# Fitting a minibinder to a charged sheet on a DUF5655 protein

The site on this bacterial DUF5655 domain-containing protein posed a mixed chemical problem. Its strands exposed valines, a leucine and a tyrosine among many arginines and lysines and a few aspartates. A binder had to cover the nonpolar surface while accommodating charges that are costly to strip of water. Nothing here was measured: every structure and every effect on binding is a prediction.

Target sequence: MLRDRPPAVIEVYRAIESFINNLGKVETVARDRYVLFRSRRIFVDLSIMQDAVRLVIHLGRRVDNPAFIKIVADSKQVSHVVKITSLAEVKQFEPLLTEAYTFSLG

Starting binder, 67 residues: DEEEIFKRAFKIIKNLVAENGDEDDEKSFEEKIYDQFVLYLEYLGIQISPDKQKSIFKSIFNYLISQ

In silico complex, binder last:
């Protein structure tokens, strides 16, 4: 249920969701406050928080970006966590979302 | 064997807890980690029954959050 979040945050959440769903054949596990995007593997975890949208982007490499608040690596992937609040930030991360999808196919 | 499965599950869940430690909703936090654990096992081809998935998850998750 997203209706208890600020409209601006909901707008960002919906924009990311729309962008990812248009990358190709994407499966989802959707719950009240998050959606997991999967092809062969989960490549994005999209959550709505009180004042921000929280993205986890799973890549095959470490990406150094000061916006990432956490980077967690294992033998199969590197998970990058960012909180965003604007459509400009959505645009900023679109290349990495695309890369994550491509990585999830291989 | 069961010891190896438990070790792999522990590592997966530990990383998911670390990845998600800033969640502001406890219900969503546990549910999301469980969903991701199940799907990651599927991706890795680790076949364990749903009941065992739940049991292993709860044991490890409760241990980790009690730290």
């Amino acid at each position: 249920m997203l209706r208890d979040r600020p409209p601006a945050v909901i707008e960002v959440y919906r924009a990311i969701e729309s962008f990812i769903n248009n990358l190709g054949k994407v499966e989802t596990v959707a719950r009240d406050r998050y959606v997991l995007f999967r092809s062969r593997r989960i490549f994005v975890d999209l959550s709505i928080m009180q004042d921000a949208v929280r993205l986890v982007i799973h890549l095959g490499r470490r990406v150094d970006n000061p916006a990432f608040i956490k980077i967690v690596a294992d033998s199969k992937q590197v998970s990058h966590v960012v909180k965003i609040t604007s459509l400009a930030e959505v645009k900023q991360f679109e290349p990495l979302l695309t890369e994550a999808y491509t990585f999830s196919l291989g | 064997d069961e010891e190896e499965i438990f070790k792999r599950a522990f590592k997966i869940i530990k990383n998911l807890v670390a990845e998600n430690g800033d969640e502001d909703d406890e219900k969503s936090f546990e549910e999301k980690i469980y969903d991701q654990f199940v799907l990651y096992l599927e991706y890795l081809g680790i076949q364990i029954s749903p009941d065992k998935q739940k049991s292993i998850f709860k044991s490890i998750f409760n241990y980790l959050i009690s730290q």

The binder met the site with helix 1, helix 2 and the loop between them. Substitutions always refer to binder residues, and each mutant was compared with the parent, the best design up to that point.

## E23I + Q36S

The predicted binding outlook for E23I + Q36S was positive. In the binder's loop, E23 had only grazed target S47 and R54, whereas I23 packed against R54, whose side chain offers a nonpolar stem. On helix 2, the smaller S36 gave up glutamine's hydrogen bond to target D45 and most of its contact with L36 and I42. The new packing may have outweighed these losses, though neither substitution was tested alone. This mutant became the parent.

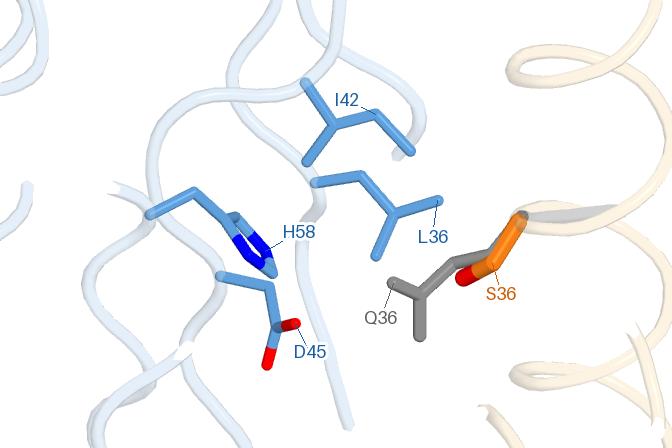
Q36S beside target L36, I42, D45 and H58, with the old side chain gray, the new one orange and target residues blue. Dashes in these pictures mark polar contacts in a single prediction; only those that persist from model to model count as bonds in the text.

## Y40F + E42V

Here Y40F + E42V sharply lowered predicted binding, and the mutant had no reliable pose. On the parent's helix 2, Y40 had hydrogen-bonded to target D74 and E42 had formed a salt bridge with target R38. Phenylalanine lacks the hydroxyl and valine the charge, so either loss could have mattered.

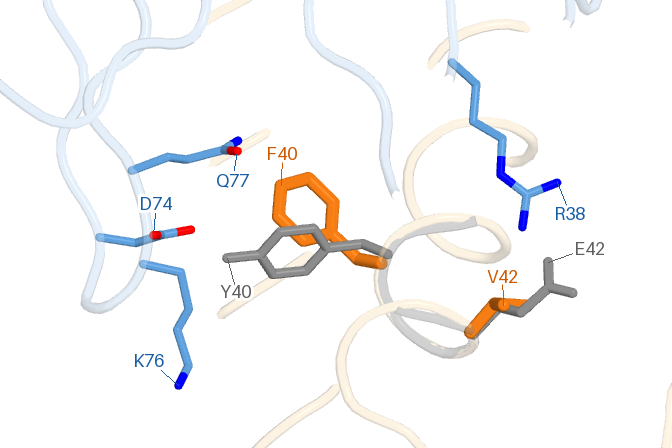
Y40F + E42V laid onto the parent's pose, near target R38, D74, K76 and Q77.

## I23E + S36M

The I23E + S36M mutant was predicted to bind the target far worse. The restored glutamate formed a salt bridge with target R54, and M36 packed on target Y34, but the binder shifted and its D22 lost its own bridge to R54. The longer methionine may have forced the move, although its effect was not isolated.

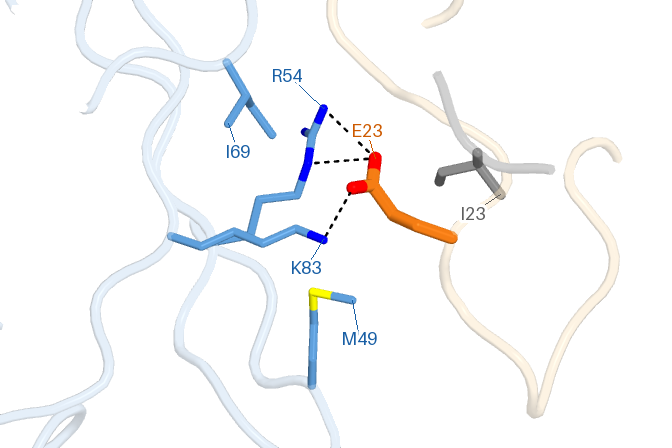
I23E near target M49, R54, I69 and K83, with the old binder laid onto the new pose.

## Y40P

For Y40P, the computed outlook was strongly negative, and no dependable binding pose emerged. Proline removed the hydrogen bond to target D74. It also lacks the backbone NH that a helix needs, so it may have distorted helix 2 as well.

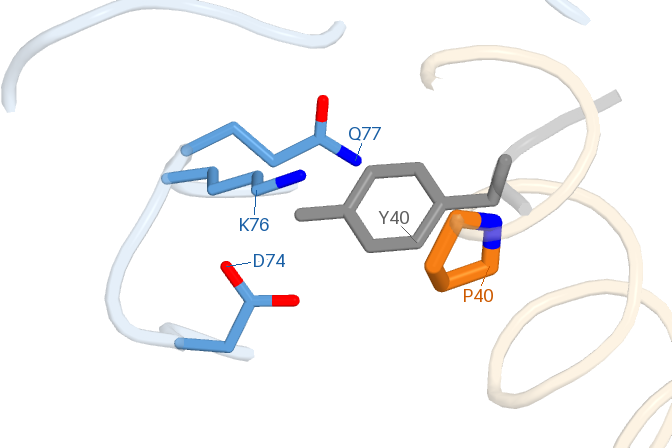
Y40P near target D74, K76 and Q77.

## E19I

E19I raised predicted binding. On helix 1, E19 had lain against target V56 and S79, close to the like charge of D45. Isoleucine kept that packing and the backbone hydrogen bond to target R54, and added contact with V72 and a backbone bond to K70. A hydrocarbon side chain probably suited this valine-rich patch, while also removing the repulsion. The substitution was carried forward.

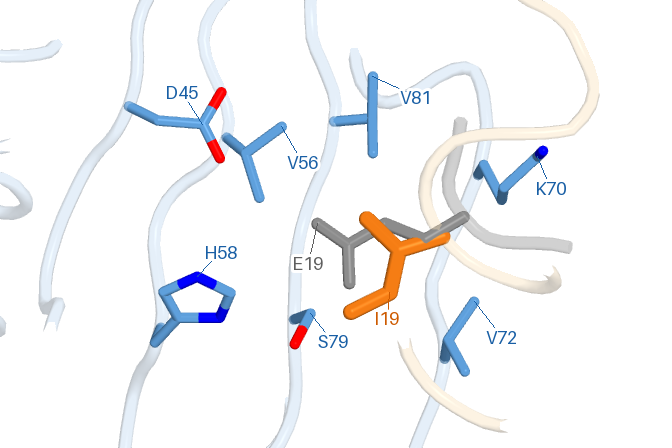
E19I among target D45, V56, H58, K70, V72, S79 and V81.

## G21S

The G21S mutant was expected to bind about as well as the parent. G21, at the end of helix 1, had scarcely reached target K70, and serine hydrogen-bonded to it. Such a bond may gain little when it merely replaces bonds to water. The parent was retained.

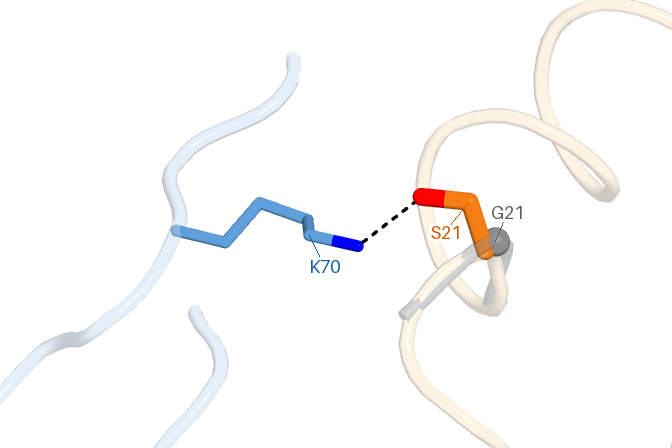
G21S beside target K70.

## I19L + D35E

The modelled outlook for I19L + D35E was strongly negative. L19 kept isoleucine's packing partners and reached target V81, but lost the backbone bond to K70. On helix 2, E35 preserved aspartate's salt bridge to target R31 and hydrogen bond to Y34. Elsewhere, binder N15 lost target D74 and binder K32 lost its backbone bond to Y34. These modest shifts did not readily explain so large a drop.

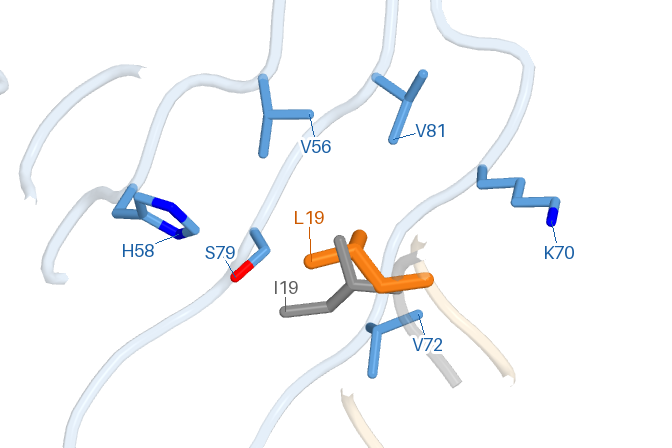
I19L among target V56, H58, K70, V72, S79 and V81.

## D35Y + E42Q

D35Y + E42Q greatly weakened predicted binding. Y35 rested on target R31 without aspartate's salt bridge or its hydrogen bond to Y34, while Q42 reduced the bridge with target R38 to a hydrogen bond. Several backbone bonds also disappeared. Neutralizing two acids that faced arginines was the likely cost.

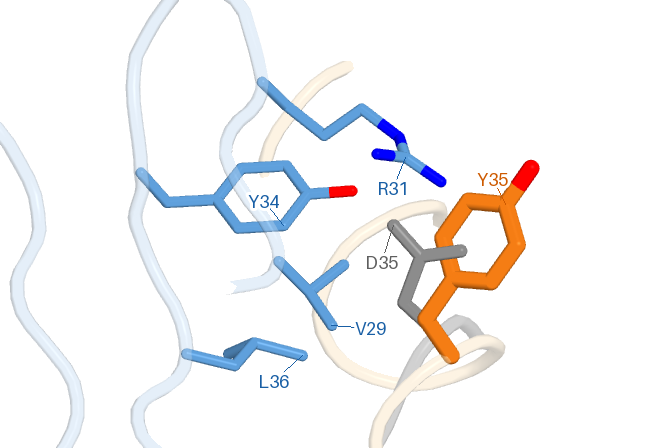
D35Y near target V29, R31, Y34 and L36.

## K32I

The K32I mutant was computed to bind about equally well. On helix 2, K32 had bridged to target D45 and hydrogen-bonded to S47, but also sat near the positive R54. Isoleucine dropped all three interactions and kept the packing on target Y34 and L36. Lost attraction and relieved repulsion may have roughly cancelled, and lysine stayed.

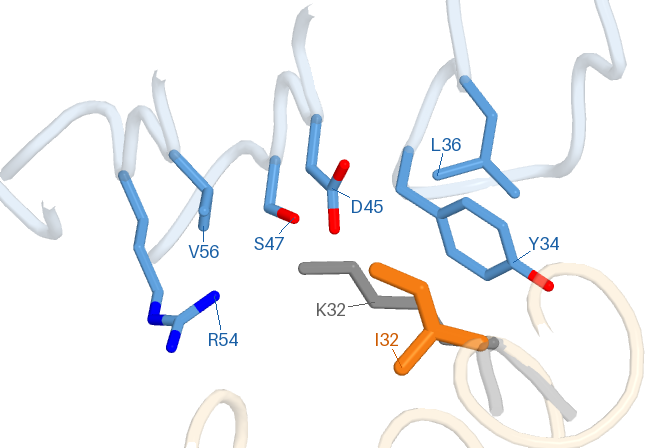
K32I near target Y34, L36, D45, S47, R54 and V56.

## E31Y

The predicted outlook for E31Y was neutral. Both residues packed on target Y34 from helix 2 and bonded to it through the backbone, an interaction that needs no particular side chain. Binder Y40 gained a hydrogen bond to target Q77, but the mutant was not adopted.

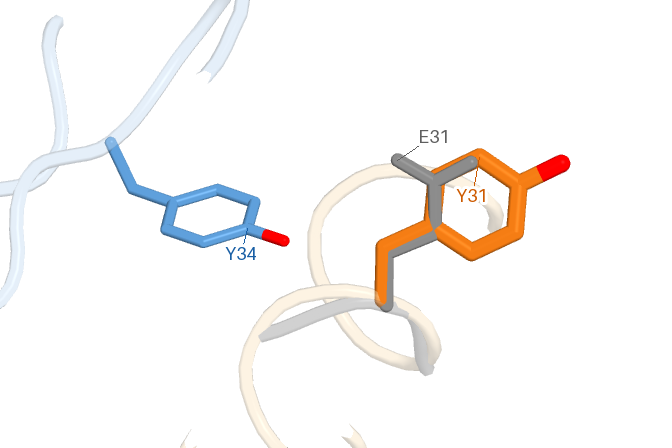
E31Y beside target Y34.

## K32R + D35A

Here K32R + D35A lowered modelled binding by a wide margin. R32 lost lysine's bridge to target D45 yet remained near the like charge of R54. A35 touched target Y34 but could neither hydrogen-bond to it nor pair with R31, and binder E31 lost its hold on Y34. Two salt bridges had gone while the repulsion remained, a plausible cause.

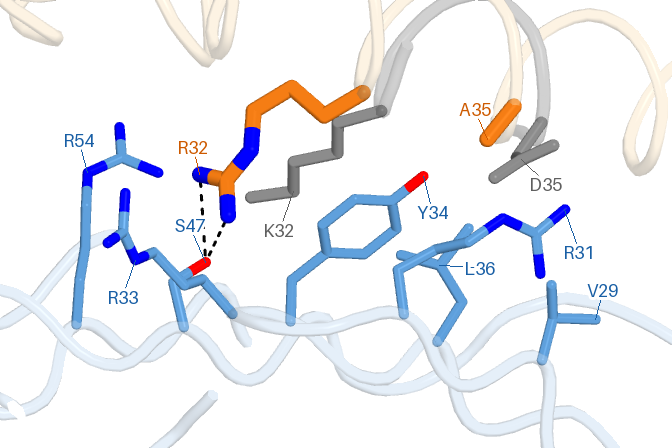
K32R + D35A near target V29, R31, R33, Y34, L36, S47 and R54.

## A18W + I19E

The A18W + I19E mutant was predicted to bind far worse and could not be placed with confidence. A18 had sat close enough to target K70 for a backbone hydrogen bond, so tryptophan may have crowded helix 1 away. Glutamate also undid the earlier gain at position 19, although the starting design had docked with it.

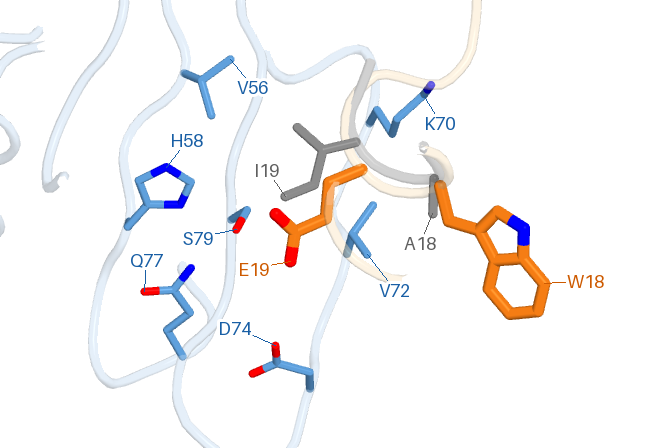
A18W + I19E laid onto the parent's pose, near target V56, H58, K70, V72, D74, Q77 and S79.

## D35Y + L39D

The computed outlook for D35Y + L39D was negative. Y35 packed on target L36 and again lacked the bonds to R31 and Y34. On helix 2, D39 gave up leucine's contact with target V29 but gained a salt bridge to R38 and a hydrogen bond to the I42 backbone. These new bonds evidently did not make up for the losses.

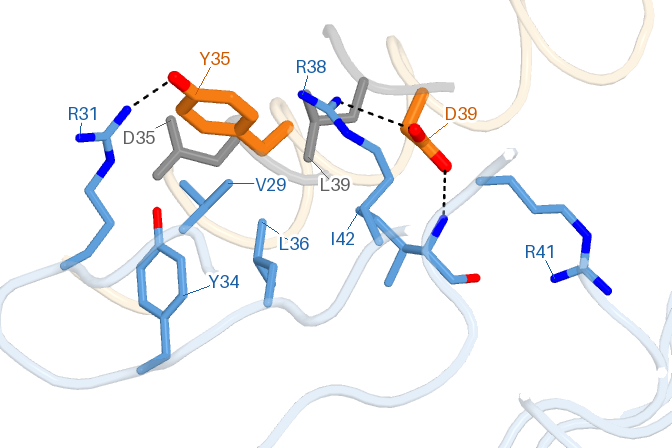
D35Y + L39D near target V29, R31, Y34, L36, R38, R41 and I42.

## S28L + I48L

S28L + I48L improved predicted binding. On helix 2, S28 had only brushed target Y34, whereas leucine packed against both Y34 and R33. Binder D25 gained a salt bridge to R33, and binder Y40 engaged target I42 and Q77. Loop position 48 made no lasting target contact with either side chain, so L28 was the likelier contributor, though it was not tested alone. Both substitutions entered the parent.

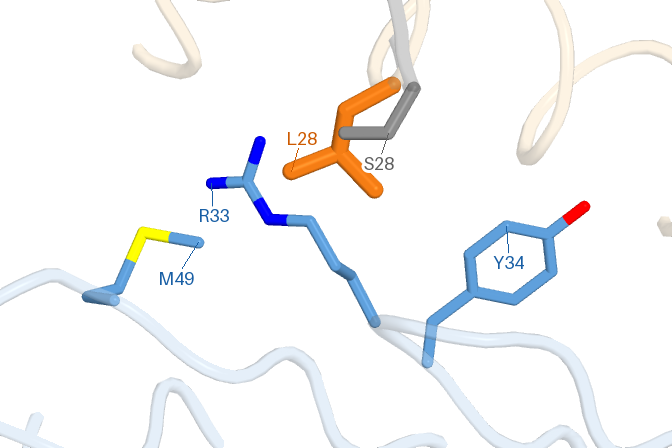
S28L near target R33, Y34 and M49.

## A18G + D35Y

The A18G + D35Y mutant was expected to bind worse. Glycine kept the backbone bond to target K70 but lost alanine's packing on V72, and it generally makes helices less stable. Y35 once more traded the bonds to target R31 and Y34 for simple packing, here on R31. Either substitution could have contributed.

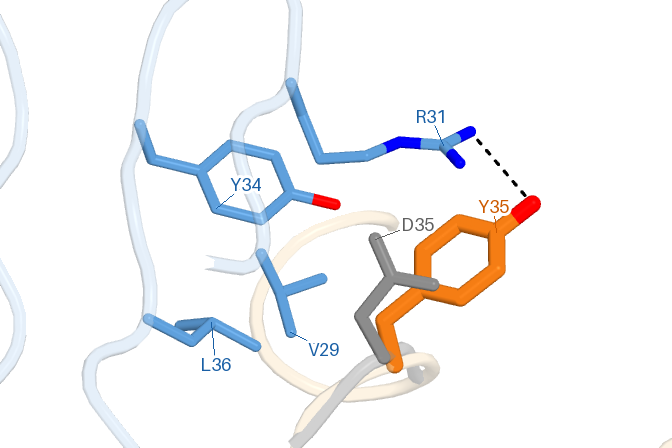
D35Y near target V29, R31, Y34 and L36.

## I19W + E31V

For I19W + E31V, the predicted outlook was strongly negative. W19 extended its packing to target H58 but lost the backbone bond to K70, while V31 kept glutamate's contacts with target Y34. Since position 31 had tolerated tyrosine, the bulk of W19 was the more likely problem, though valine's poor helix propensity could have added to it.

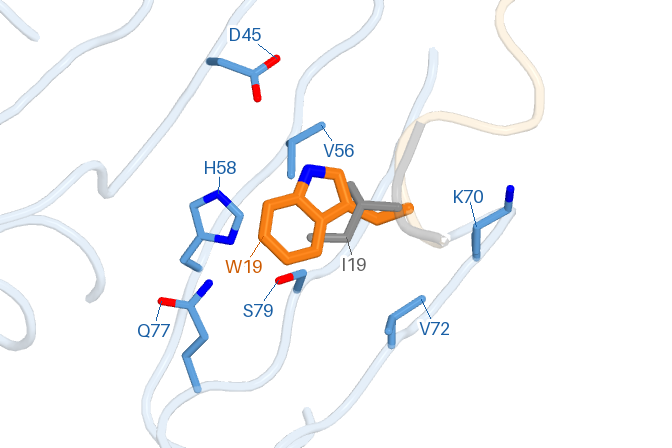
I19W among target D45, V56, H58, K70, V72, Q77 and S79.

## E31D + K32I

Here E31D + K32I kept modelled binding steady. D31 preserved the backbone bond and packing with target Y34. I32 packed only on Y34, shedding lysine's bonds to target D45 and S47 along with the repulsion from R54. Those changes again seemed to balance, and the parent stood.

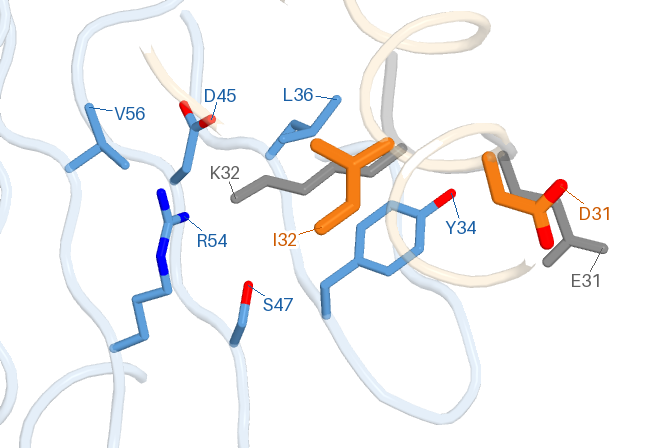
E31D + K32I near target Y34, L36, D45, S47, R54 and V56.

## G21S

On the parent that now carried L28 and L48, G21S was again predicted to bind about as well. Serine made the same hydrogen bond to target K70, which glycine had hardly reached, with no clear benefit. It was not kept.

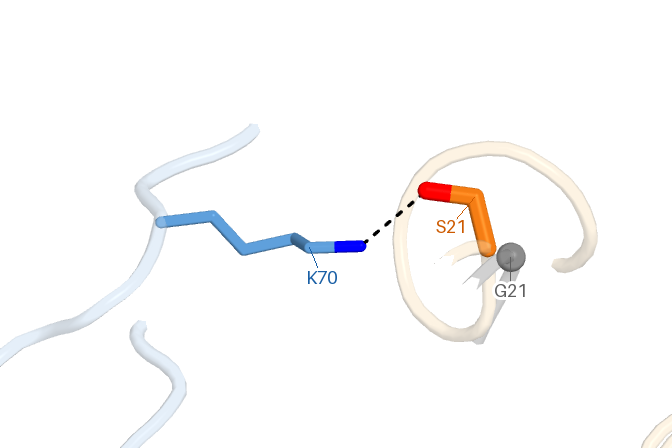
G21S beside target K70.

## The resulting design

The best design carried E19I + E23I + S28L + Q36S + I48L. It was predicted to bind far better than the starting binder, with a confidently modelled interface.

Final binder: DEEEIFKRAFKIIKNLVAINGDIDDEKLFEEKIYDSFVLYLEYLGIQLSPDKQKSIFKSIFNYLISQ

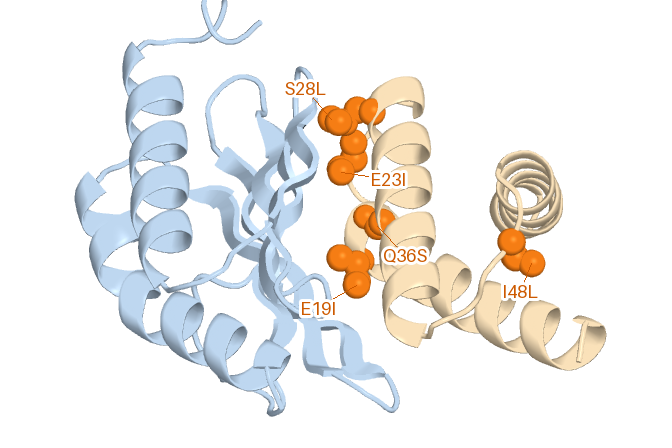
The final complex, with the target pale blue, the binder pale orange and the side chains that differ from the start as orange spheres.

## What this target wants from a binder

The predictions favored medium-sized nonpolar side chains on the site's hydrophobic surfaces. The clearest case was isoleucine at binder position 19, against target V56, V72 and S79, with a small alanine beside it at 18. Binder I23 on target R54 and binder L28 on R33 and Y34 fitted the same pattern, though each arrived with a second substitution. Binder L39 covered target V29, L36, R38 and I42.

Around this packing, the favored design paired acids with the target's basic residues: binder D22 with R54 and K70, D25 with R33, D35 with R31, and E42 with R38. Every mutant that replaced D35, E42 or Y40 was predicted to bind worse, although only Y40P was a single substitution. Tyrosine at 40 offered both a ring for target I42 and a hydroxyl for Q77. Binder positions 21, 31 and 32 tolerated some change without gain.

The predictions argued against proline in helix 2 and an acid at 19 and, less directly, against tryptophan at 18 or 19 and the removal of acids facing arginines. An extra hydrogen bond or packing partner did not by itself ensure better predicted binding.